# Fitting an antibody Fv to Puccinia replication factor A protein 3

This site asks a binder to cover a small hydrophobic patch beside loops rich in acidic side chains. Burying nonpolar surface is generally favorable, but pulling water away from a carboxylate is costly unless a polar partner replaces it. The target is replication factor A protein 3 from Puccinia, possibly just one domain of it.

Target sequence: MDVPTPRVSSSLLGQYVGQVVRISGKVISLSPELLIESSDGGQVTVGDSAACGTEITDEFIELVAKVETETRVKALDCSNLGDKYDLKLAQAVVDIIHNPNLRCERAPCF

Starting Fv: VH: QVQLQESGPGLVKPSETLSLTCTVSGFSVSQGYWHWVRQAPGKGLEWLGVIGNLGKTHYNTPFTSRLTISVDTSKNQFSLKLSSVTAADTAVYYCARFFPGQSYHWGQGTLVTVSS VL: EIVLTQSPDFQSVTPKEKVTITCRASQSVSNRLHWYQQKPDQSPKLLIKHADDLLSGIPSRFSGSGSGTDFTLTINSLEAEDAATYYCQQTNSYPKTFGQGTKLEIK

Predicted starting complex, target first:
């Protein structure tokens, strides 16, 4: 049974230490390690970015990564999202996913 | 402001090694993908190769046995060595920087003539 | 190796006319196709990235279209300063490759 990998932004990383997440961001620095700015503006250090099969070529990327600390992840997979990706929209999606009031069934939550 | 400047001998004898350096200012050479491209007189652009952020290189197929691209972080430079040159290697040589999401930055180019 | 074939090789054009240059890839390059302008004795200048993304500071008379194998650069109202050689480049696969170039001259 496959469980969807949770989509997060940097402020949520502390709740997911030891787990695999999806996180999108803007490439800030390639060295000494990959540094991205998450959709919520927080910076995330990405270890093992060379283990991705995909060369990082775009301003915006999505990572599948294991969370190591509140500010650090270990890359498992990388995808290029282009140079026009909308991080504000990406953050809105993360906010909706993690809002308990929006996860209720269509009937009222009582 | 990013600037790239090619330097090296303008004349190289056949069978010897062509050696060029690209000096980078405005950015660290550790931040980007660093390309060499050449253009023979009156001809089109030819991609030679690249060195990336962890020293990983890719070379164009005809050059895999003759071309070396390297980085010197202490001098903020990257370089090209092309061994066993012939007159066919006469060209303007450009260095260029790519960083994800940014415009490419090109050097001004330097002519290298292979002649006795 | 992905071969890029441009058409035409050369064109002499009257100012204010529309100019179309094509680039065909020998296999799909997705949208990883870029257009450069090169004037004599100058470095190449990137005009358009990812097939249709016009760079900041490039006049709006330039546009690009296409995906996969067939790409077009359009200059909607040619200016005298647009006389140059134009190259397409693919960055989808190593080795990165350029088209053979299209030279535009002003009549």
């Amino acid at each position: 049974m496959d469980v969807p990998t949770p989509r997060v932004s940097s402020s949520l990383l502390g709740q997911y230490v030891g787990q695999v997440v999806r996180i999108s961001g803007k490439v800030i620095s390639l060295s000494p390690e990959l540094l991205i700015e998450s959709s919520d503006g927080g910076q995330v250090t990405v270890g093992d970015s060379a283990a991705c099969g995909t060369e990082i070529t775009d301003e915006f990327i999505e990572l599948v990564a294991k969370v190591e600390t509140e500010t650090r992840v270990k890359a498992l997979d990388c995808s290029n999202l282009g140079d026009k990706y909308d991080l504000k929209l990406a953050q809105a999606v993360v906010d909706i996913i993690h809002n308990p009031n929006l996860r209720c069934e269509r009937a009222p939550c009582f | 402001q990013v600037q790239l400047q090619e330097s090296g001998p303008g004349l190289v004898k056949p069978s010897e090694t062509l050696s060029l350096t690209c000096t980078v200012s405005g950015f660290s050479v550790s931040q980007g993908y660093w390309h060499w491209v050449r253009q023979a007189p009156g001809k089109g652009l030819e991609w030679l190769g690249v060195i990336g952020n962890l020293g990983k290189t890719h070379y164009n197929t005809p050059f895999t046995s003759r071309l070396t691209i390297s980085v010197d972080t202490s001098k903020n430079q990257f370089s090209l060595k092309l061994s066993s040159v012939t007159a066919a290697d006469t060209a303007v040589y450009y260095c260029a920087r790519f960083f994800p999401g940014q415009s490419y930055h090109w050097g001004q180019g330097t002519l290298v003539t292979v002649s006795s | 190796e992905i071969v890029l074939t441009q058409s035409p090789d050369f064109q002499s054009v009257t100012p204010k006319e529309k100019v179309t240059i094509t680039c065909r890839a020998s296999q799909s390059v997705s949208n990883r196709l870029h257009w450069y302008q090169q004037k004599p004795d100058q470095s190449p200048k990137l005009l358009i990235k990812h097939a249709d993304d016009l760079l900041s500071g490039i006049p709006s008379r330039f546009s690009g279209s296409g995906s996969g194998t067939d790409f077009t650069l359009t200059i909607n109202s040619l200016e005298a300063e647009d006389a140059a050689t134009y190259y397409c480049q693919q960055t989808n696969s190593y080795p990165k490759t350029f088209g053979q170039g299209t030279k535009l001259e002003i009549k």

Every structure and effect on binding described here comes from computation rather than experiment. Numbering is sequential along each chain, with no antibody scheme applied, and binder residues are marked heavy or light. Each variant is made from the running best and compared with it.

## The heavy loops around target L30

Heavy N53Y, in CDR-H2, is predicted to improve binding and becomes the running best. Both side chains rest against target L30, but an aromatic ring plausibly suits a leucine better than a small amide does. Neighbors adjust too: heavy L54 reaches target A50, while heavy Y33 leaves target L30 and heavy P100 leaves target V27.

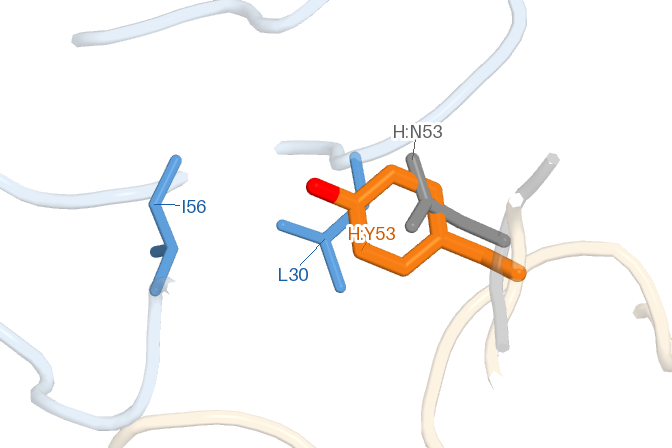
Heavy N53Y, with the old side chain in gray, the new one in orange, and target L30 and I56 in blue. These views use one predicted model apiece and draw its polar contacts as dashes; the discussion ignores those that don't recur across predictions.

Heavy F99Y, in CDR-H3, ranks worse. Tyrosine keeps the phenylalanine's contact with target L30 and adds a hydrogen bond to the backbone of target I28. That bond may not repay the cost of stripping water from a hydroxyl in nonpolar surroundings.

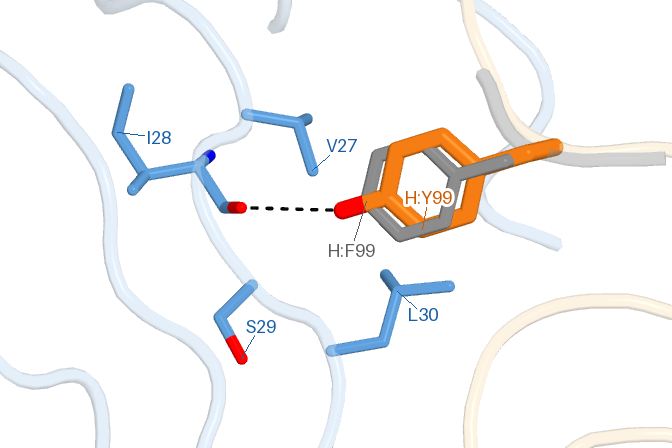
Heavy F99Y beside target V27, I28, S29 and L30.

## The light chain and the acidic loops

With light Y94R, in CDR-L3, predicted affinity is lower. Tyrosine lies against target E55 and hydrogen-bonds to it. Arginine forms a salt bridge instead, and light K96 also pairs with that glutamate, yet the ring's fit seems to be worth more than charge pairing here.

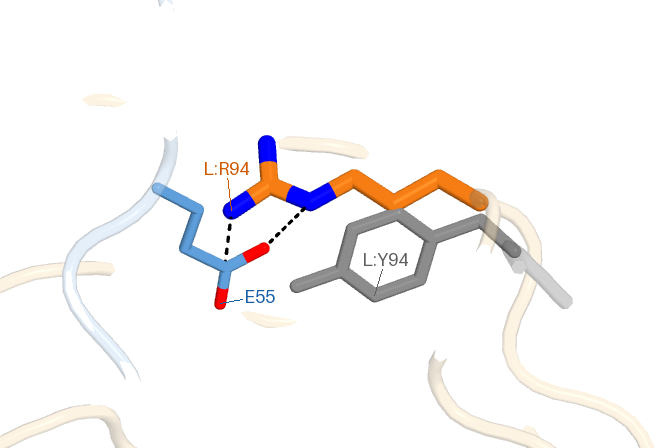
Light Y94R with target E55.

Light R32I, in CDR-L1, gives a large predicted loss. Arginine makes a salt bridge to target D58, which isoleucine cannot do. Losing it is a likely cause, although the variant's complex is too uncertain for its contacts to be read.

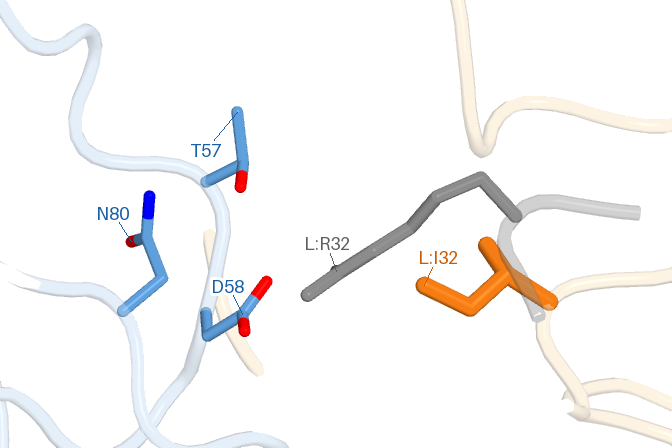
Light R32I near target T57, D58 and N80.

The framework substitution light K49Q is expected to hurt badly. Lysine lies along target D83 and forms a salt bridge with it, whereas glutamine only grazes it. An unfavorable approach between light D53 and target D83 also disappears, but apparently that relief cannot replace the positive charge.

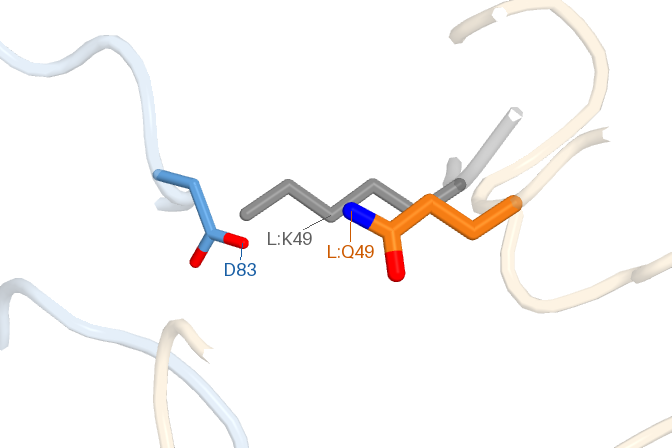
Light K49Q with target D83.

Light K49Y, at the same position, ranks far worse. This variant cannot be placed reliably on the target, so its contacts are unknown. Together with the glutamine result, it suggests that target D83 needs a cation, and that neither polarity nor bulk will stand in.

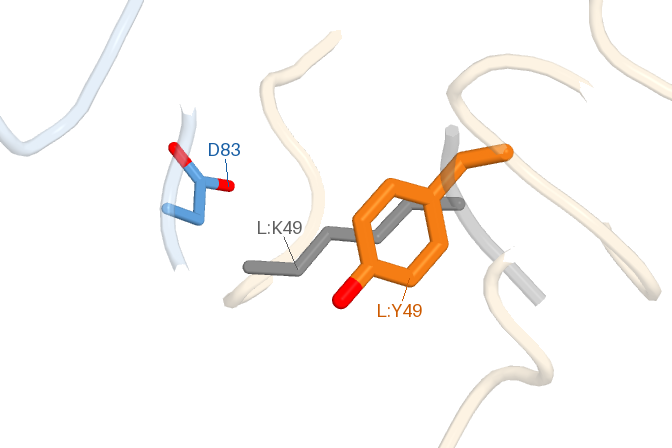
Light K49Y with target D83.

## The heavy loops along target E55 to D58

Heavy P100Y, in CDR-H3, is predicted to impair binding severely. Proline nestles among target L30, I56, T57 and D58, and of these tyrosine keeps only T57. Heavy F98 and F99 lose packing as well, which new hydrogen bonds elsewhere, to target S49 and N80, do not offset. The large ring probably forces the binder to sit differently.

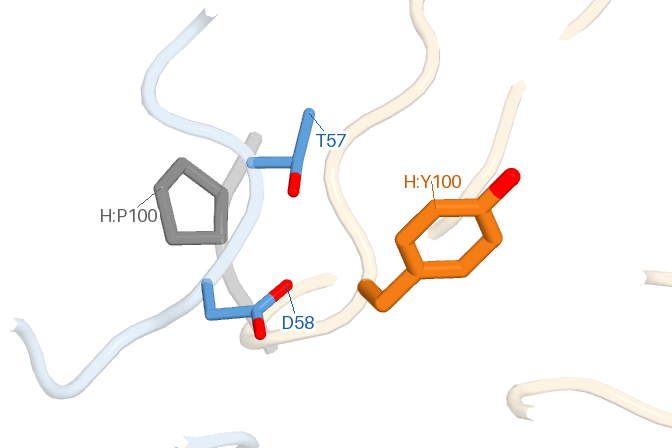
Heavy P100Y with target T57 and D58, the old binder laid onto the new pose.

Heavy G52T, in CDR-H2, yields a predicted gain and joins heavy N53Y in the running best. Glycine has no lasting contact with the target, and threonine only brushes target E55. Meanwhile heavy P100 regains target V27 and heavy Y33 comes off target E55. Threonine may help by restricting a flexible loop, since its own contact explains little.

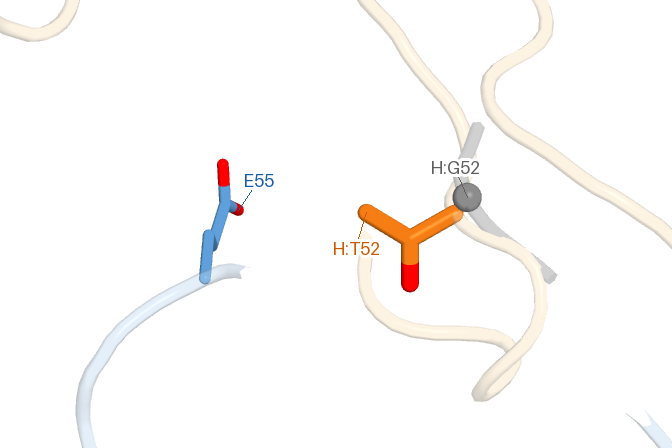
Heavy G52T near target E55.

## CDR-L3 and the edge of CDR-H1

Light N92K, in CDR-L3, leaves predicted affinity about the same and is not kept. Neither side chain engages the target steadily. A positive charge seems to offer little without a partner in reach, even near an acidic surface.

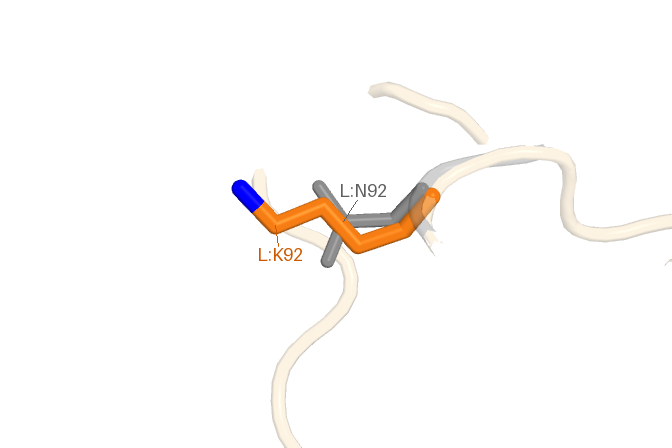
Light N92K, with no target residue close enough to draw.

Next door, light T91V also ranks about level and is set aside. Swapping a hydroxyl for a methyl preserves the shape of a residue that makes no stable target contact either way. Heavy Y33 settles back against target E55, without evident benefit.

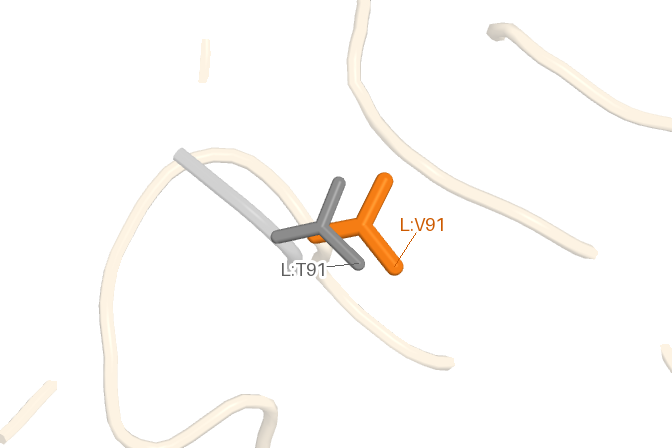
Light T91V, with no target residue near enough to show.

Heavy S30D, in CDR-H1, is predicted to make little difference, so serine stays. A backbone hydrogen bond to target S31 gives way to a glancing contact, while heavy Q31 gains packing against target L30. The two changes may roughly cancel.

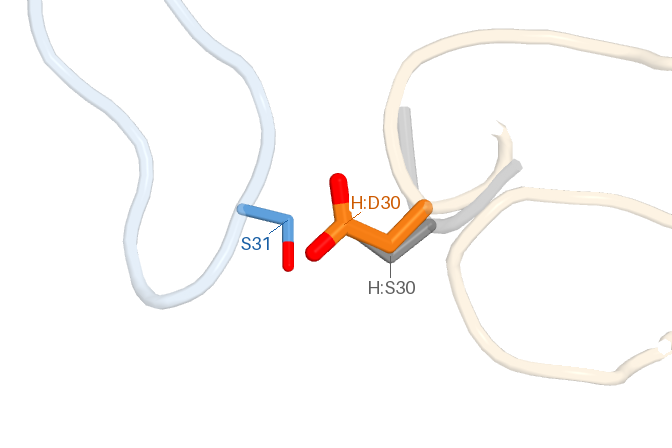
Heavy S30D beside target S31.

Back in CDR-L3, light Y94L is expected to hurt. Leucine loses both the hydrogen bond and the packing that tyrosine offers target E55. Since arginine also falls short, the position appears to favor a ring and a hydrogen-bond donor together.

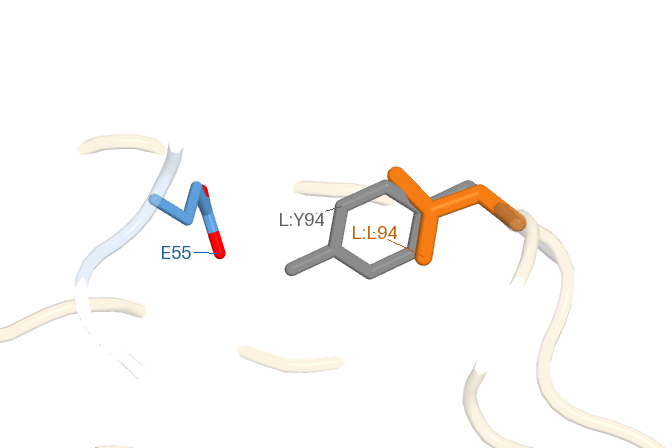
Light Y94L with target E55.

## CDR-H3 and CDR-L1 around target D58

Heavy G101K, in CDR-H3, brings a large predicted loss. Glycine skims target D58, E59 and D83, whereas lysine leans on target E59 without forming a salt bridge. Despite the acidic surroundings, the loop may need glycine's small size or the backbone angles it allows.

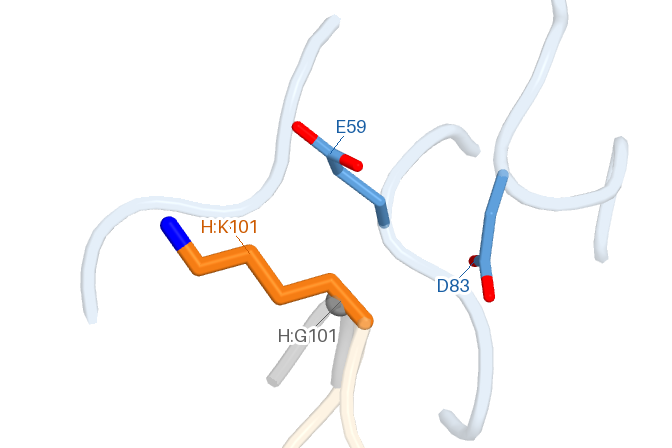
Heavy G101K with target E59 and D83.

For the adjacent heavy P100N, predicted affinity is far lower. Asparagine makes a backbone-to-backbone hydrogen bond with target T57 but gives up proline's broad packing on target V27, L30 and I56 through D58. Heavy F98 also parts from target T57. As with tyrosine, the likely problem is the loss of a compact, rigid ring that both fills the site and shapes the loop.

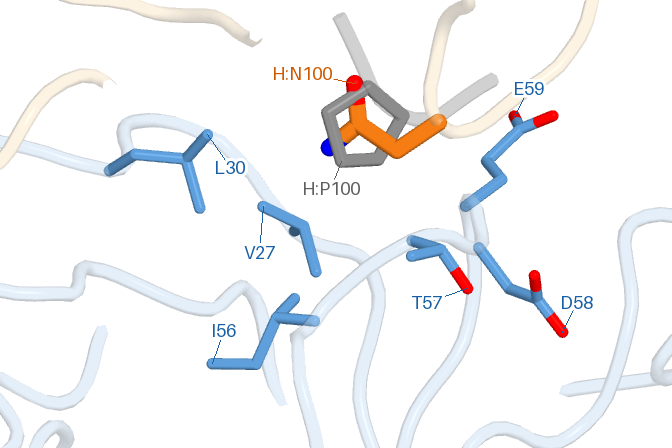
Heavy P100N among target V27, L30, I56, T57, D58 and E59.

Light R32T, in CDR-L1, ranks worse. The short, neutral threonine loses the salt bridge to target D58 and finds no steady replacement. Both substitutions here point to the value of that ion pair, though the contacts do not explain why threonine costs less than isoleucine.

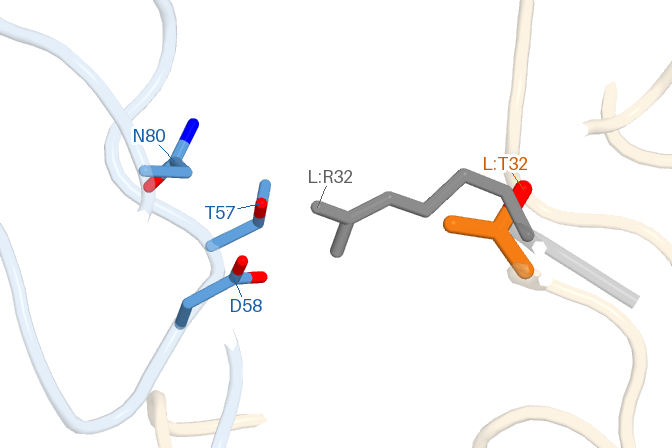
Light R32T near target T57, D58 and N80.

## The bases of the heavy loops

Heavy W34Q, in CDR-H1, is expected to help and is carried into the running best. Neither residue holds a contact with the target, so the effect is presumably indirect. Heavy Y53 gains a hydrogen bond to the backbone of target I56 and heavy H58 gains one to target E55, while heavy P100 slips off target V27. Removing the bulky indole may let CDR-H2 settle differently.

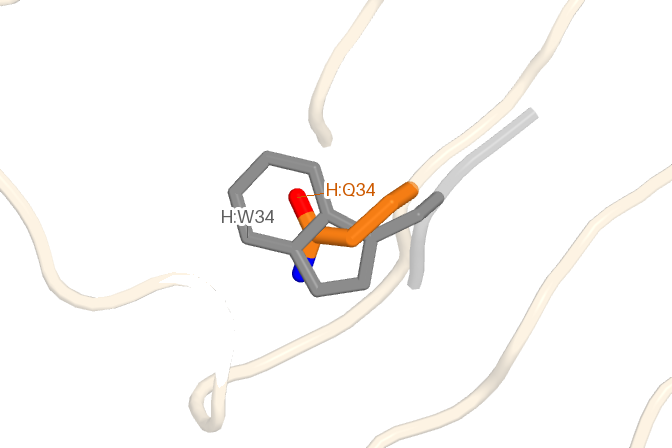
Heavy W34Q, with no target residue close enough to appear.

Heavy F98S, in CDR-H3, is predicted to impair binding. Phenylalanine presses against target T57, which serine no longer reaches. The hydrogen bonds from heavy Y53 and H58 vanish too, as does the contact of heavy F99 with target I28, suggesting that the ring also supports the surrounding loops.

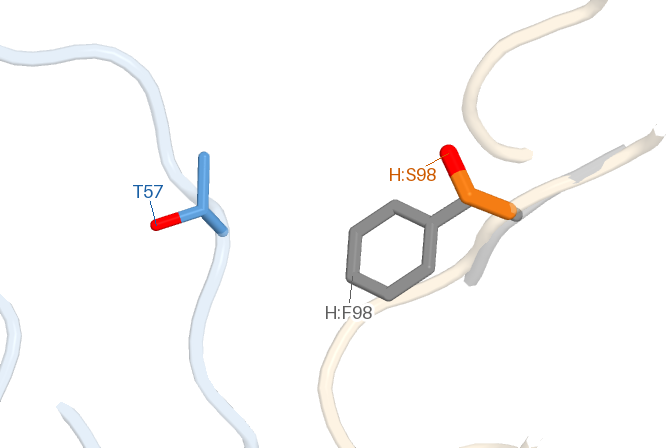
Heavy F98S with target T57.

## The whole interface

The best design overall combines heavy W34Q, G52T and N53Y with the starting light chain. It ranks far better than the start, and its interface is modelled with confidence.

Final Fv: VH: QVQLQESGPGLVKPSETLSLTCTVSGFSVSQGYQHWVRQAPGKGLEWLGVITYLGKTHYNTPFTSRLTISVDTSKNQFSLKLSSVTAADTAVYYCARFFPGQSYHWGQGTLVTVSS VL: EIVLTQSPDFQSVTPKEKVTITCRASQSVSNRLHWYQQKPDQSPKLLIKHADDLLSGIPSRFSGSGSGTDFTLTINSLEAEDAATYYCQQTNSYPKTFGQGTKLEIK

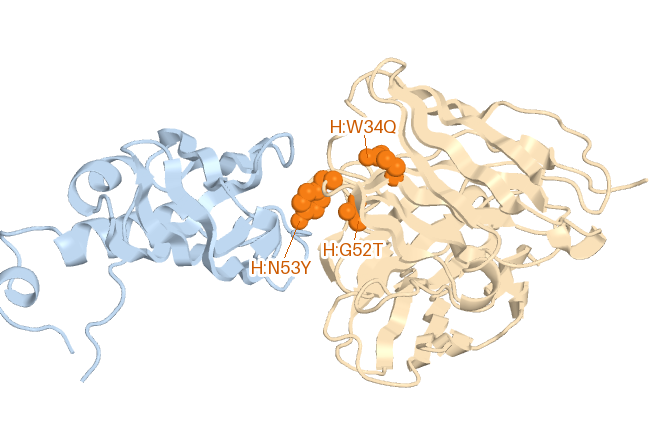
The final complex, with the target in pale blue, the binder in pale orange, and side chains that differ from the start as orange spheres.

At the center of the site, the predictions favor a nonpolar, closely fitted CDR-H3: heavy F98 against target T57, heavy F99 over target V27 to L30, and heavy P100 between target L30 and I56 to D58, followed by glycine at heavy 101. Alongside, they favor tyrosine at heavy 53, which covers target L30 and bonds to the backbone of target I56. Threonine at heavy 52 and glutamine at heavy 34 seem to contribute through loop shape.

For the acidic loops, they favor precisely placed partners: light R32 for target D58, light K49 for target D83, and the ring and hydroxyl of light Y94 for target E55.

They argue most strongly against removing either of those positive charges, replacing heavy P100, or putting lysine at heavy 101. Shrinking heavy F98 and adding a hydroxyl to heavy F99 are also disfavored. On this surface, an extra hydrogen bond or positive charge is not enough to raise predicted affinity unless it suits the local fit.